# A helix-and-sheet minibinder against a bacterial methyltransferase

The target is a class I SAM-dependent methyltransferase from Betaproteobacteria, possibly a single domain of the full protein.

Target sequence: MSALLLHLLKTPTLTGAVAPSSRYLASAMVRATGEVHHVVELGAGTGPITKELRSRLPHASLVAVEMQPSLAQQLRNKFSGLDVREDLAHEVLDGLVYPDPVAVVSSLPFRSLPQDMREVTVASIERLLRRVPGSRLVQFTYQPRAPFEAAADFRWHKTCSVWRNAPPAGVWVLQSLSTT

Starting binder, 69 residues: MSDGRYRITFEAEGPAEGLLDLFREFAASWALSLAINMEDYIELADEGPVEEEFEEGDYTFRMRAERLN

Co-folded model of the target and the binder:
Amino acid sequence: MSALLLHLLKTPTLTGAVAPSSRYLASAMVRATGEVHHVVELGAGTGPITKELRSRLPHASLVAVEMQPSLAQQLRNKFSGLDVREDLAHEVLDGLVYPDPVAVVSSLPFRSLPQDMREVTVASIERLLRRVPGSRLVQFTYQPRAPFEAAADFRWHKTCSVWRNAPPAGVWVLQSLSTT
Amino acid sequence: MSDGRYRITFEAEGPAEGLLDLFREFAASWALSLAINMEDYIELADEGPVEEEFEEGDYTFRMRAERLN
């Protein structure tokens, strides 16, 4: 590995290019949702996964959560009729009620979240998944490990890695080991 | 720091047309992941080989990281 290449990998410009979801990652994330009528997107950002969700699951309800005001406004401008919740993920999740399975689709950077925020958010996701049997979390990570340590009644499964992304991203699904 | 020896392998198989360019993109993408996550890959390779395999059209790609000793 040349010193020049390593330098490029660590520069602010290259770090900025280590980026929002590619269309390949967005497609892989949406494929992992399964057949659902309800989707909640966490950390929608500028909406690359949002766009794929609208295209591939046009009949599913979609709630997009984005706590940054400027990003939430961009989402509202970009996607007509989108239910955008400009709030903390755990507060939105704890208020949601679904009569059948939901896919939670997350771009949240759990490794980088403050520990308190990570714990509260993971707990709220797990509560929703327990509350609505058959539901799942779809999460990507740039690390070669599961996105976070889940409670004992859940199991992670890696569905794929997306190498047409910078860097490659793993797509993981969290599901309850049991129902009801 | 581990004192083990490791092998990192990138492989591509497929028609000659486009093979080199796709291999270069594949290897560059995974080299970035290895640079960012080296400690995780070492720890994982200590537990057993780490392998990713992909099929894309007529091409097959593989990345592998493994401990030798």
């Amino acid at each position: 590995m040349s010193a020049l290449l390593l330098h490029l990998l660590k520069t602010p410009t290259l770090t900025g290019a280590v980026a929002p979801s590619s269309r390949y990652l967005a497609s892989a994330m949406v494929r992992a949702t399964g057949e659902v009528h309800h989707v909640v997107e966490l950390g929608a950002g500028t909406g690359p996964i949002t766009k794929e969700l609208r295209s591939r699951l046009p009949h599913a309800s979609l709630v997009a959560v984005e706590m940054q005001p400027s990003l939430a406004q961009q989402l509202r401008n970009k996607f007509s009729g989108l239910d955008v919740r400009e709030d903390l993920a755990h507060e939105v999740l704890d208020g949601l009620v679904y009569p059948d399975p939901v896919a939670v689709v997350s771009s949240l950077p759990f490794r980088s979240l403050p520990q308190d925020m990570r714990e509260v958010t993971v707990a709220s996701i797990e509560r929703l998944l327990r509350r609505v049997p058959g539901s799942r979390l779809v999460q990507f990570t740039y690390q070669p490990r599961a996105p976070f340590e889940a409670a004992a009644d859940f199991r992670w499964h890696k569905t794929c890695s997306v190498w047409r992304n910078a860097p490659p991203a793993g797509v993981w699904v969290l599901q309850s080991l049991s129902t009801t | 720091m581990s004192d083990g020896r490791y092998r990192i392998t990138f492989e591509a198989e497929g028609p000659a047309e486009g093979l080199l360019d796709l291999f270069r993109e594949f290897a560059a993408s995974w080299a970035l992941s290895l640079a960012i996550n080296m400690e995780d890959y070492i720890e994982l390779a200590d537990e057993g080989p780490v392998e990713e395999e992909f099929e894309e059209g007529d091409y097959t790609f593989r990345m592998r990281a493994e401990r030798l000793n």

All structures here are computed, and each effect comes from comparing predicted interfaces rather than from measurement.

The binder lays its helix across the target's loops. Binder F26 and W30, with F54 and F61 from the sheet, gather around target W163. Farther along the helix, L32 and I36 meet target P167, N37 hydrogen-bonds to the backbone of target Y142, and Y41 and L44 cover target P144. Acidic binder residues pair with target R145, K158 and R164.

Each candidate is made from, and compared with, the best design so far, called the parent. Mutations are always in the binder.

## 1. S29→L and Y41→F

On the helix, S29 hydrogen-bonds to the backbone of target W163 and N165 and touches P168, while Y41 rests on target P144. Following these mutations, the binder is predicted to bind more tightly, and it becomes the parent.

L29 lies against target W163, A166 and P168, F41 keeps the proline contact, and binder E56 now reaches W163. Nonpolar packing may repay the lost hydrogen bonds, though either mutation could be responsible.

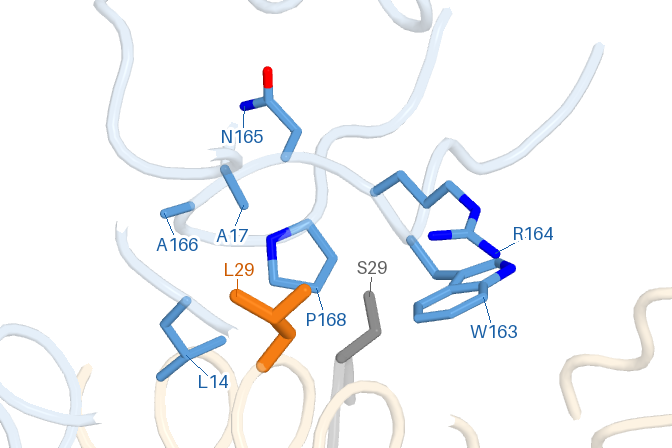
S29→L near target W163, N165, A166 and P168, with the old side chain gray, the new one orange and target residues blue. Here and below, any dashes link polar atoms that lie close in one sampled model; a bond that most other predictions lack is treated as absent in the text.

## 2. E25→G and F54→M

Helix residue E25 touches target W163 and forms a salt bridge with R164; F54, on the second strand, meets target S161 and W163. With the parent as baseline, the pair lowers predicted affinity.

M54 keeps both partners, but G25 only grazes target L14 and W163. The missing salt bridge and glycine's poor helix propensity are plausible costs.

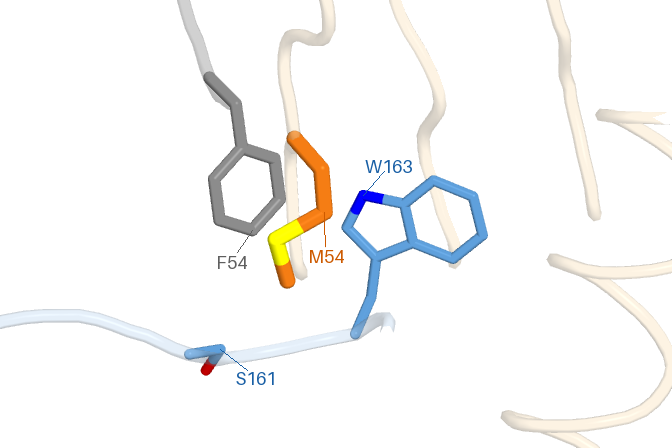
F54→M beside target S161 and W163.

## 3. L32→T and I36→Y

In the parent, L32 nestles against target L5, L8 and P167, and I36, a helical turn away, also touches P167. Modelled binding worsens with these mutations.

T32 makes no lasting contact, and Y36 meets target P12 instead. Both have left P167, which suggests that a useful hydrophobic patch is being uncovered.

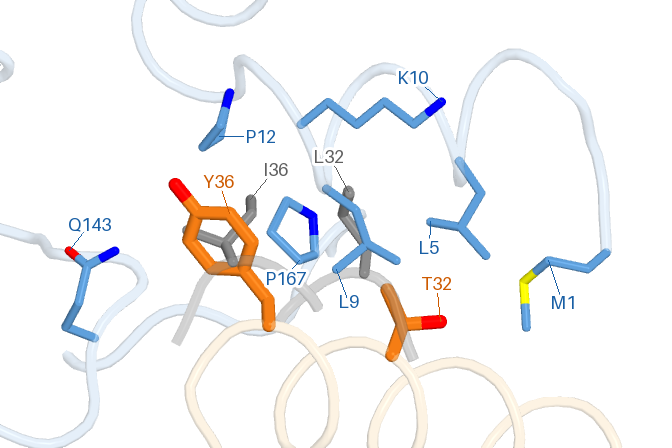
L32→T and I36→Y near target L5, L9, P12 and P167.

## 4. L29→F

L29 sits against target W163, A166 and P168. When it becomes phenylalanine, predicted binding goes down.

The ring keeps those neighbors and adds target L14, A17 and N165. Binder D40 gains a hydrogen bond to target Q143, while binder E25 loses touch with W163. More contact need not mean a better fit: the ring may crowd the site.

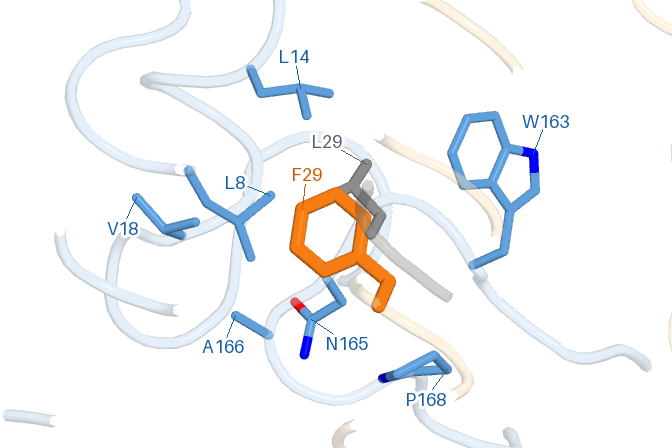
L29→F among target L14, W163, N165, A166 and P168.

## 5. N37→L and L44→R

N37 hydrogen-bonds to the backbone of target Y142 and touches P144; L44, later in the helix, lies on target P144 and R145. The computed effect is strongly unfavorable.

No reliable pose emerges, so new contacts cannot be read. Leucine's side chain cannot hydrogen-bond, and R44 would put positive charge beside target R145; either could be damaging.

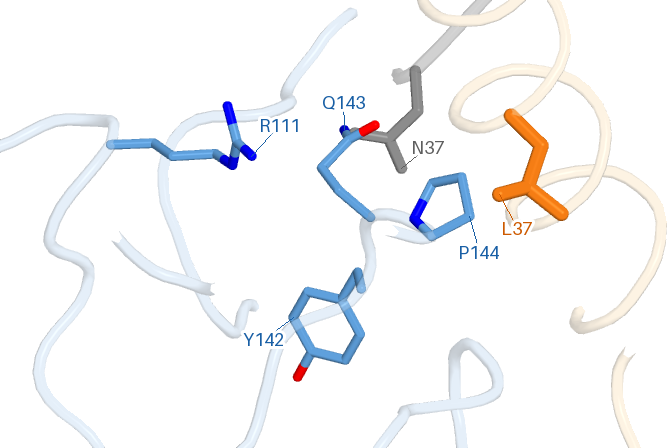
N37→L near target Y142, Q143 and P144.

## 6. N37→T

Here N37, with its bond to the target Y142 backbone, changes alone. Following this mutation, the binder is expected to bind far less tightly.

Again the pose is uncertain. Threonine is polar but shorter and β-branched, so this position probably needs the reach and geometry of asparagine's amide, which leucine also fails to supply.

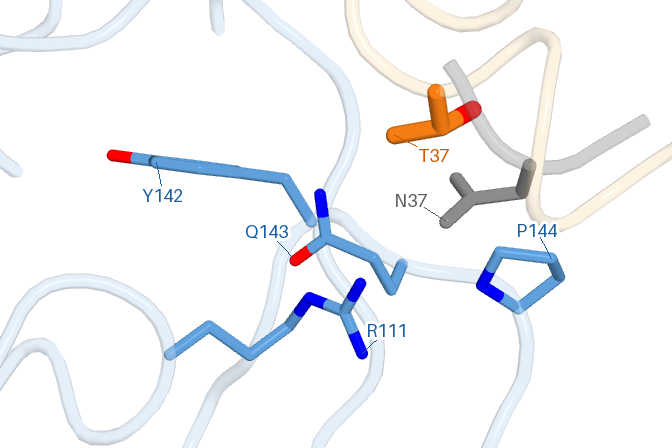
N37→T near target Y142, Q143 and P144.

## 7. L29→V, L32→F and F54→M

L29 touches target W163, A166 and P168; L32 meets target L5, L8 and P167; F54 meets target S161 and W163. Relative to the parent, this combination lowers predicted affinity.

V29 falls short of W163, F32 trades the target leucines for A166, and M54 retains only W163. Binder W30 and E56 also lose that tryptophan. Looser packing around it may explain the decline.

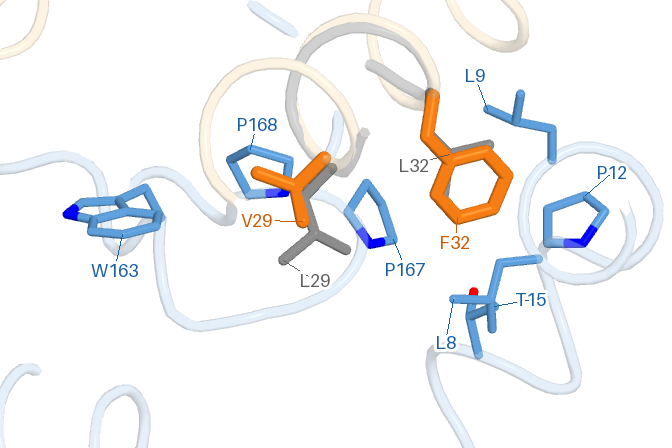
L29→V and L32→F near target L8, W163, P167 and P168.

## 8. F61→L

F61, on the third strand, leans on target W163. With leucine in its place, modelled binding improves, and this candidate becomes the parent.

L61 keeps the contact, and binder L22 now joins it. The smaller side chain may let the binder close more snugly around the indole ring.

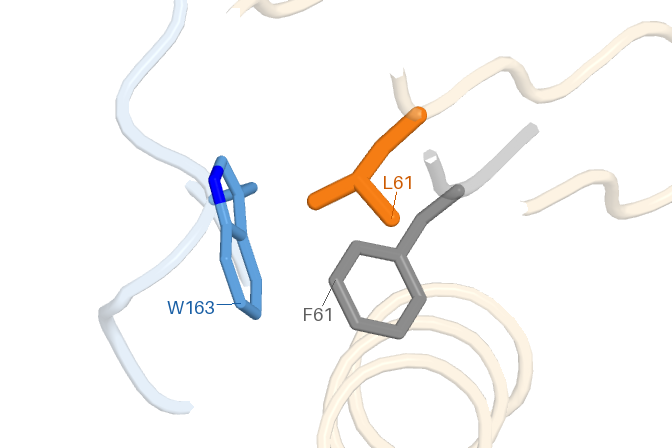
F61→L beside target W163.

## 9. A28→P, M38→L and F54→H

On the helix, A28 brushes target L14 and M38 has no persistent partner; F54 contacts target S161 and W163. Predicted binding goes up, and all three mutations carry forward.

Neither P28 nor L38 steadily touches the target, and H54 keeps only W163. Elsewhere, binder F10 gains target W163, F26 gains R164 and L29 gains N165. Binder L22 and L29 leave W163, and S33 slips from P168. This reshuffling does not clearly explain the gain, especially as proline usually strains a helix.

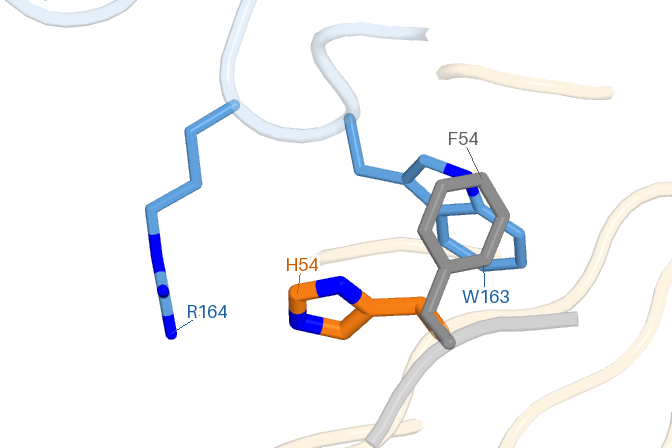
F54→H near target W163 and R164, with the old binder laid onto the new pose.

## 10. L29→A, A35→S and H54→N

L29 now covers target N165, A166 and P168, helix residue A35 has no stable contact, and H54 rests on target W163. The predicted effect is strongly unfavorable.

The binder shifts. A29 reaches only A166, S35 remains unengaged, and N54 moves to target C160 and the S161 backbone. Despite some new contacts, binder E25 loses its salt bridge, F26 leaves W163 and L32 leaves P167. The smaller side chains at 29 and 54 probably no longer hold the binder in register.

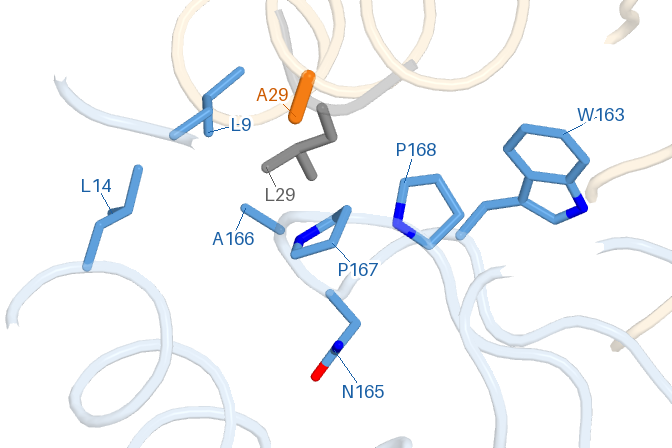
L29→A near target N165, A166 and P168.

## 11. E25→R, F41→M and E43→K

Along the helix, E25 and E43 form salt bridges with target R164 and R145 respectively, and F41 covers target P144. Following these mutations, the binder is predicted to bind far less tightly.

It finds no dependable pose. Both charge reversals would turn attraction into repulsion, a likely cause, although F41→M may contribute.

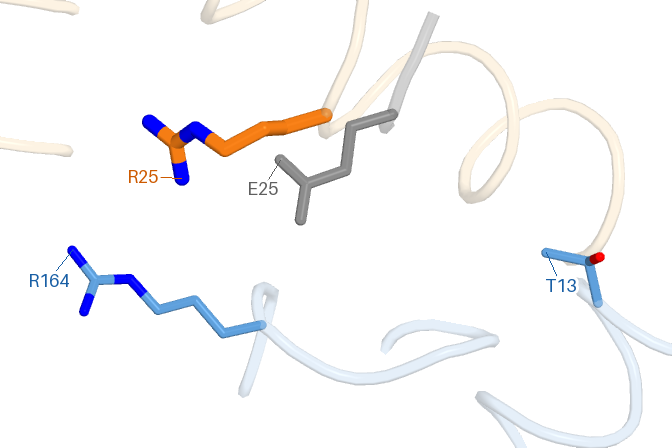
E25→R near target T13 and R164.

## 12. I36→L

I36 only skims target P167 in this parent. Leucine keeps predicted affinity near baseline, and the parent stays.

L36 sits more fully on the proline, but exchanging these similar side chains apparently matters little.

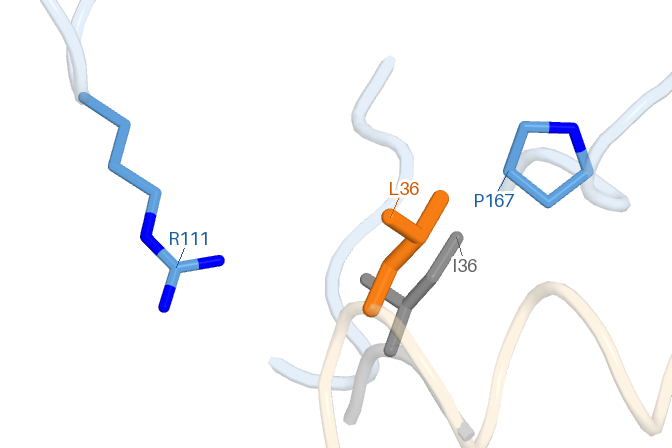
I36→L near target R111 and P167.

## 13. I42→L

Helix residue I42 has no regular partner on the target. With leucine there, modelled binding roughly holds, and the mutation is not kept.

L42 is equally unengaged, as fits a conservative change outside the interface.

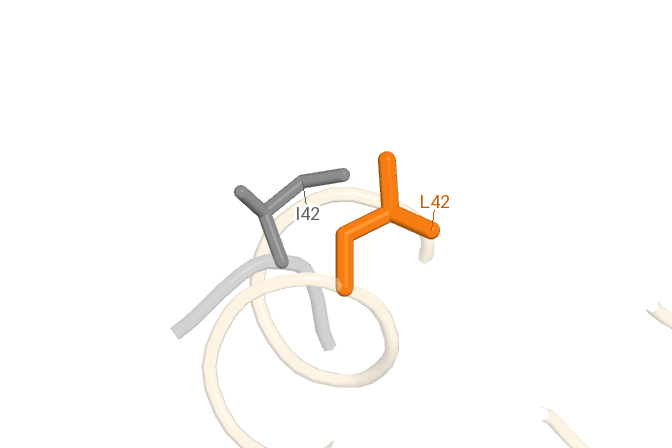
I42→L, with no target residue close enough to be drawn.

## 14. A35→S and F41→L

A35 makes no consistent target contact, whereas F41 lies on target P144. With both mutated, predicted binding goes down.

S35 stays clear of the target, and L41 hardly reaches the proline. Aromatic rings stack well on proline, so losing one may matter, though serine could also weaken the helix.

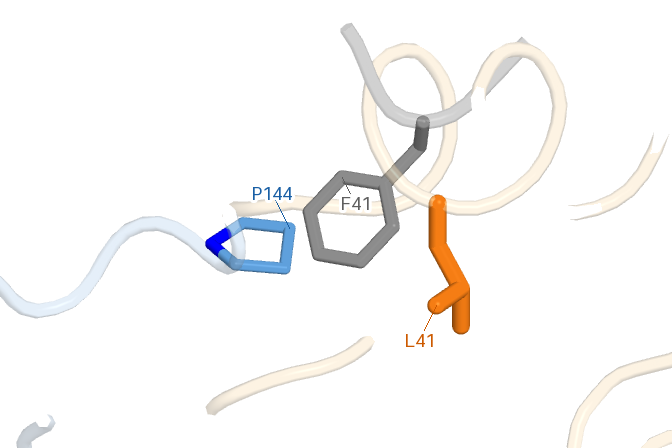
F41→L beside target P144.

## 15. A31→G, S33→G and E52→A

On the helix, A31 grazes target L5, and S33 grazes target Y142, P167 and P168. E52, on the second strand, pairs with target K158, hydrogen-bonds to S161 and touches W163. The computed effect is strongly unfavorable.

No trustworthy pose results. Alanine cannot replace the glutamate's polar bonds, and the glycines may loosen the helix.

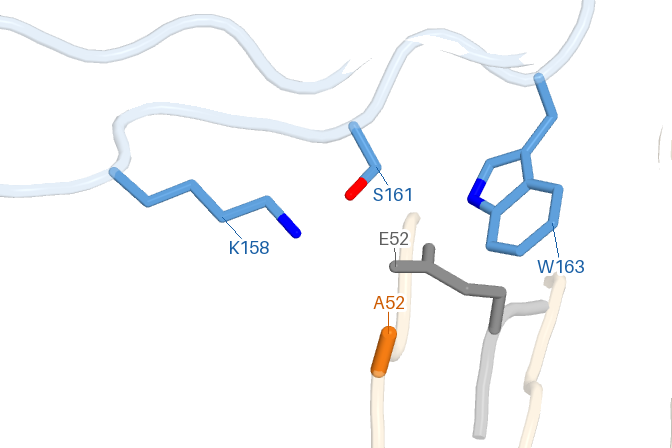
E52→A near target K158, S161 and W163.

## 16. E25→L, L32→H and E52→R

E25 pairs with target R164, L32 lies against target L9, A166 and P167, and E52 engages target K158, S161 and W163. Following these mutations, the binder is expected to bind far less tightly.

Its placement is uncertain. Lost salt bridges, an arginine facing K158 and a polar ring on a nonpolar patch are all possible causes.

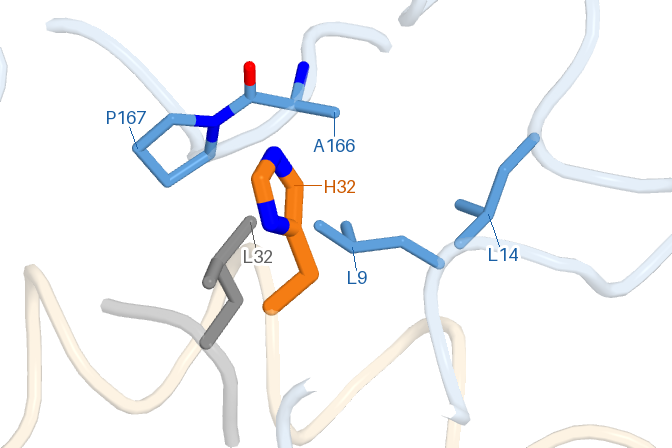
L32→H near target L9, A166 and P167, with the variant laid onto the parent's pose.

## The best design

Candidate 9 is the best overall, carrying A28→P, S29→L, M38→L, Y41→F, F54→H and F61→L. It is predicted to bind far better than the starting design, with a confidently modelled interface.

Final sequence: MSDGRYRITFEAEGPAEGLLDLFREFAPLWALSLAINLEDFIELADEGPVEEEHEEGDYTLRMRAERLN

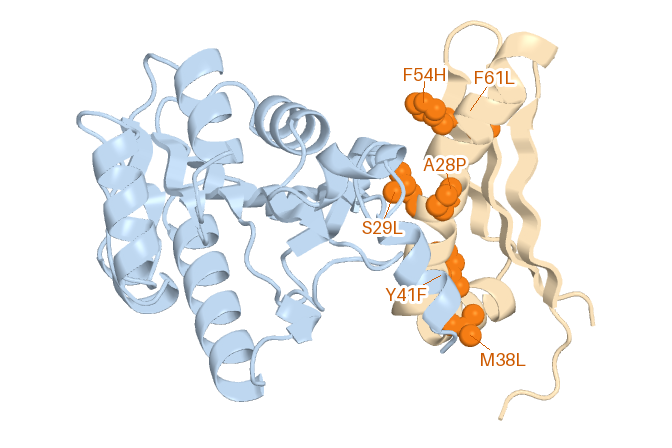
The final complex, with the target pale blue, the binder pale orange and the side chains that differ from the start as orange spheres.

## What this target wants

The predictions favor a close-fitting pocket for target W163, built from binder F10, F26, W30, H54 and L61, with leucine preferred to phenylalanine at 61. They favor leucine at 29 and 32 against the target's A166–P168 loop, asparagine at 37 for the Y142 backbone, and an aromatic ring at 41 beside L44 over P144. Acidic side chains at binder positions 25, 40, 43, 52 and 56 complement target R111, R145, K158 and R164. Positions 36 and 42 accept either isoleucine or leucine.

The clearest things to avoid, each modelled alone, are threonine at 37 and phenylalanine at 29. Evidence from combined mutations also argues against shrinking 29, making 32 polar, putting glycine in the helix, and removing or reversing the negative charges.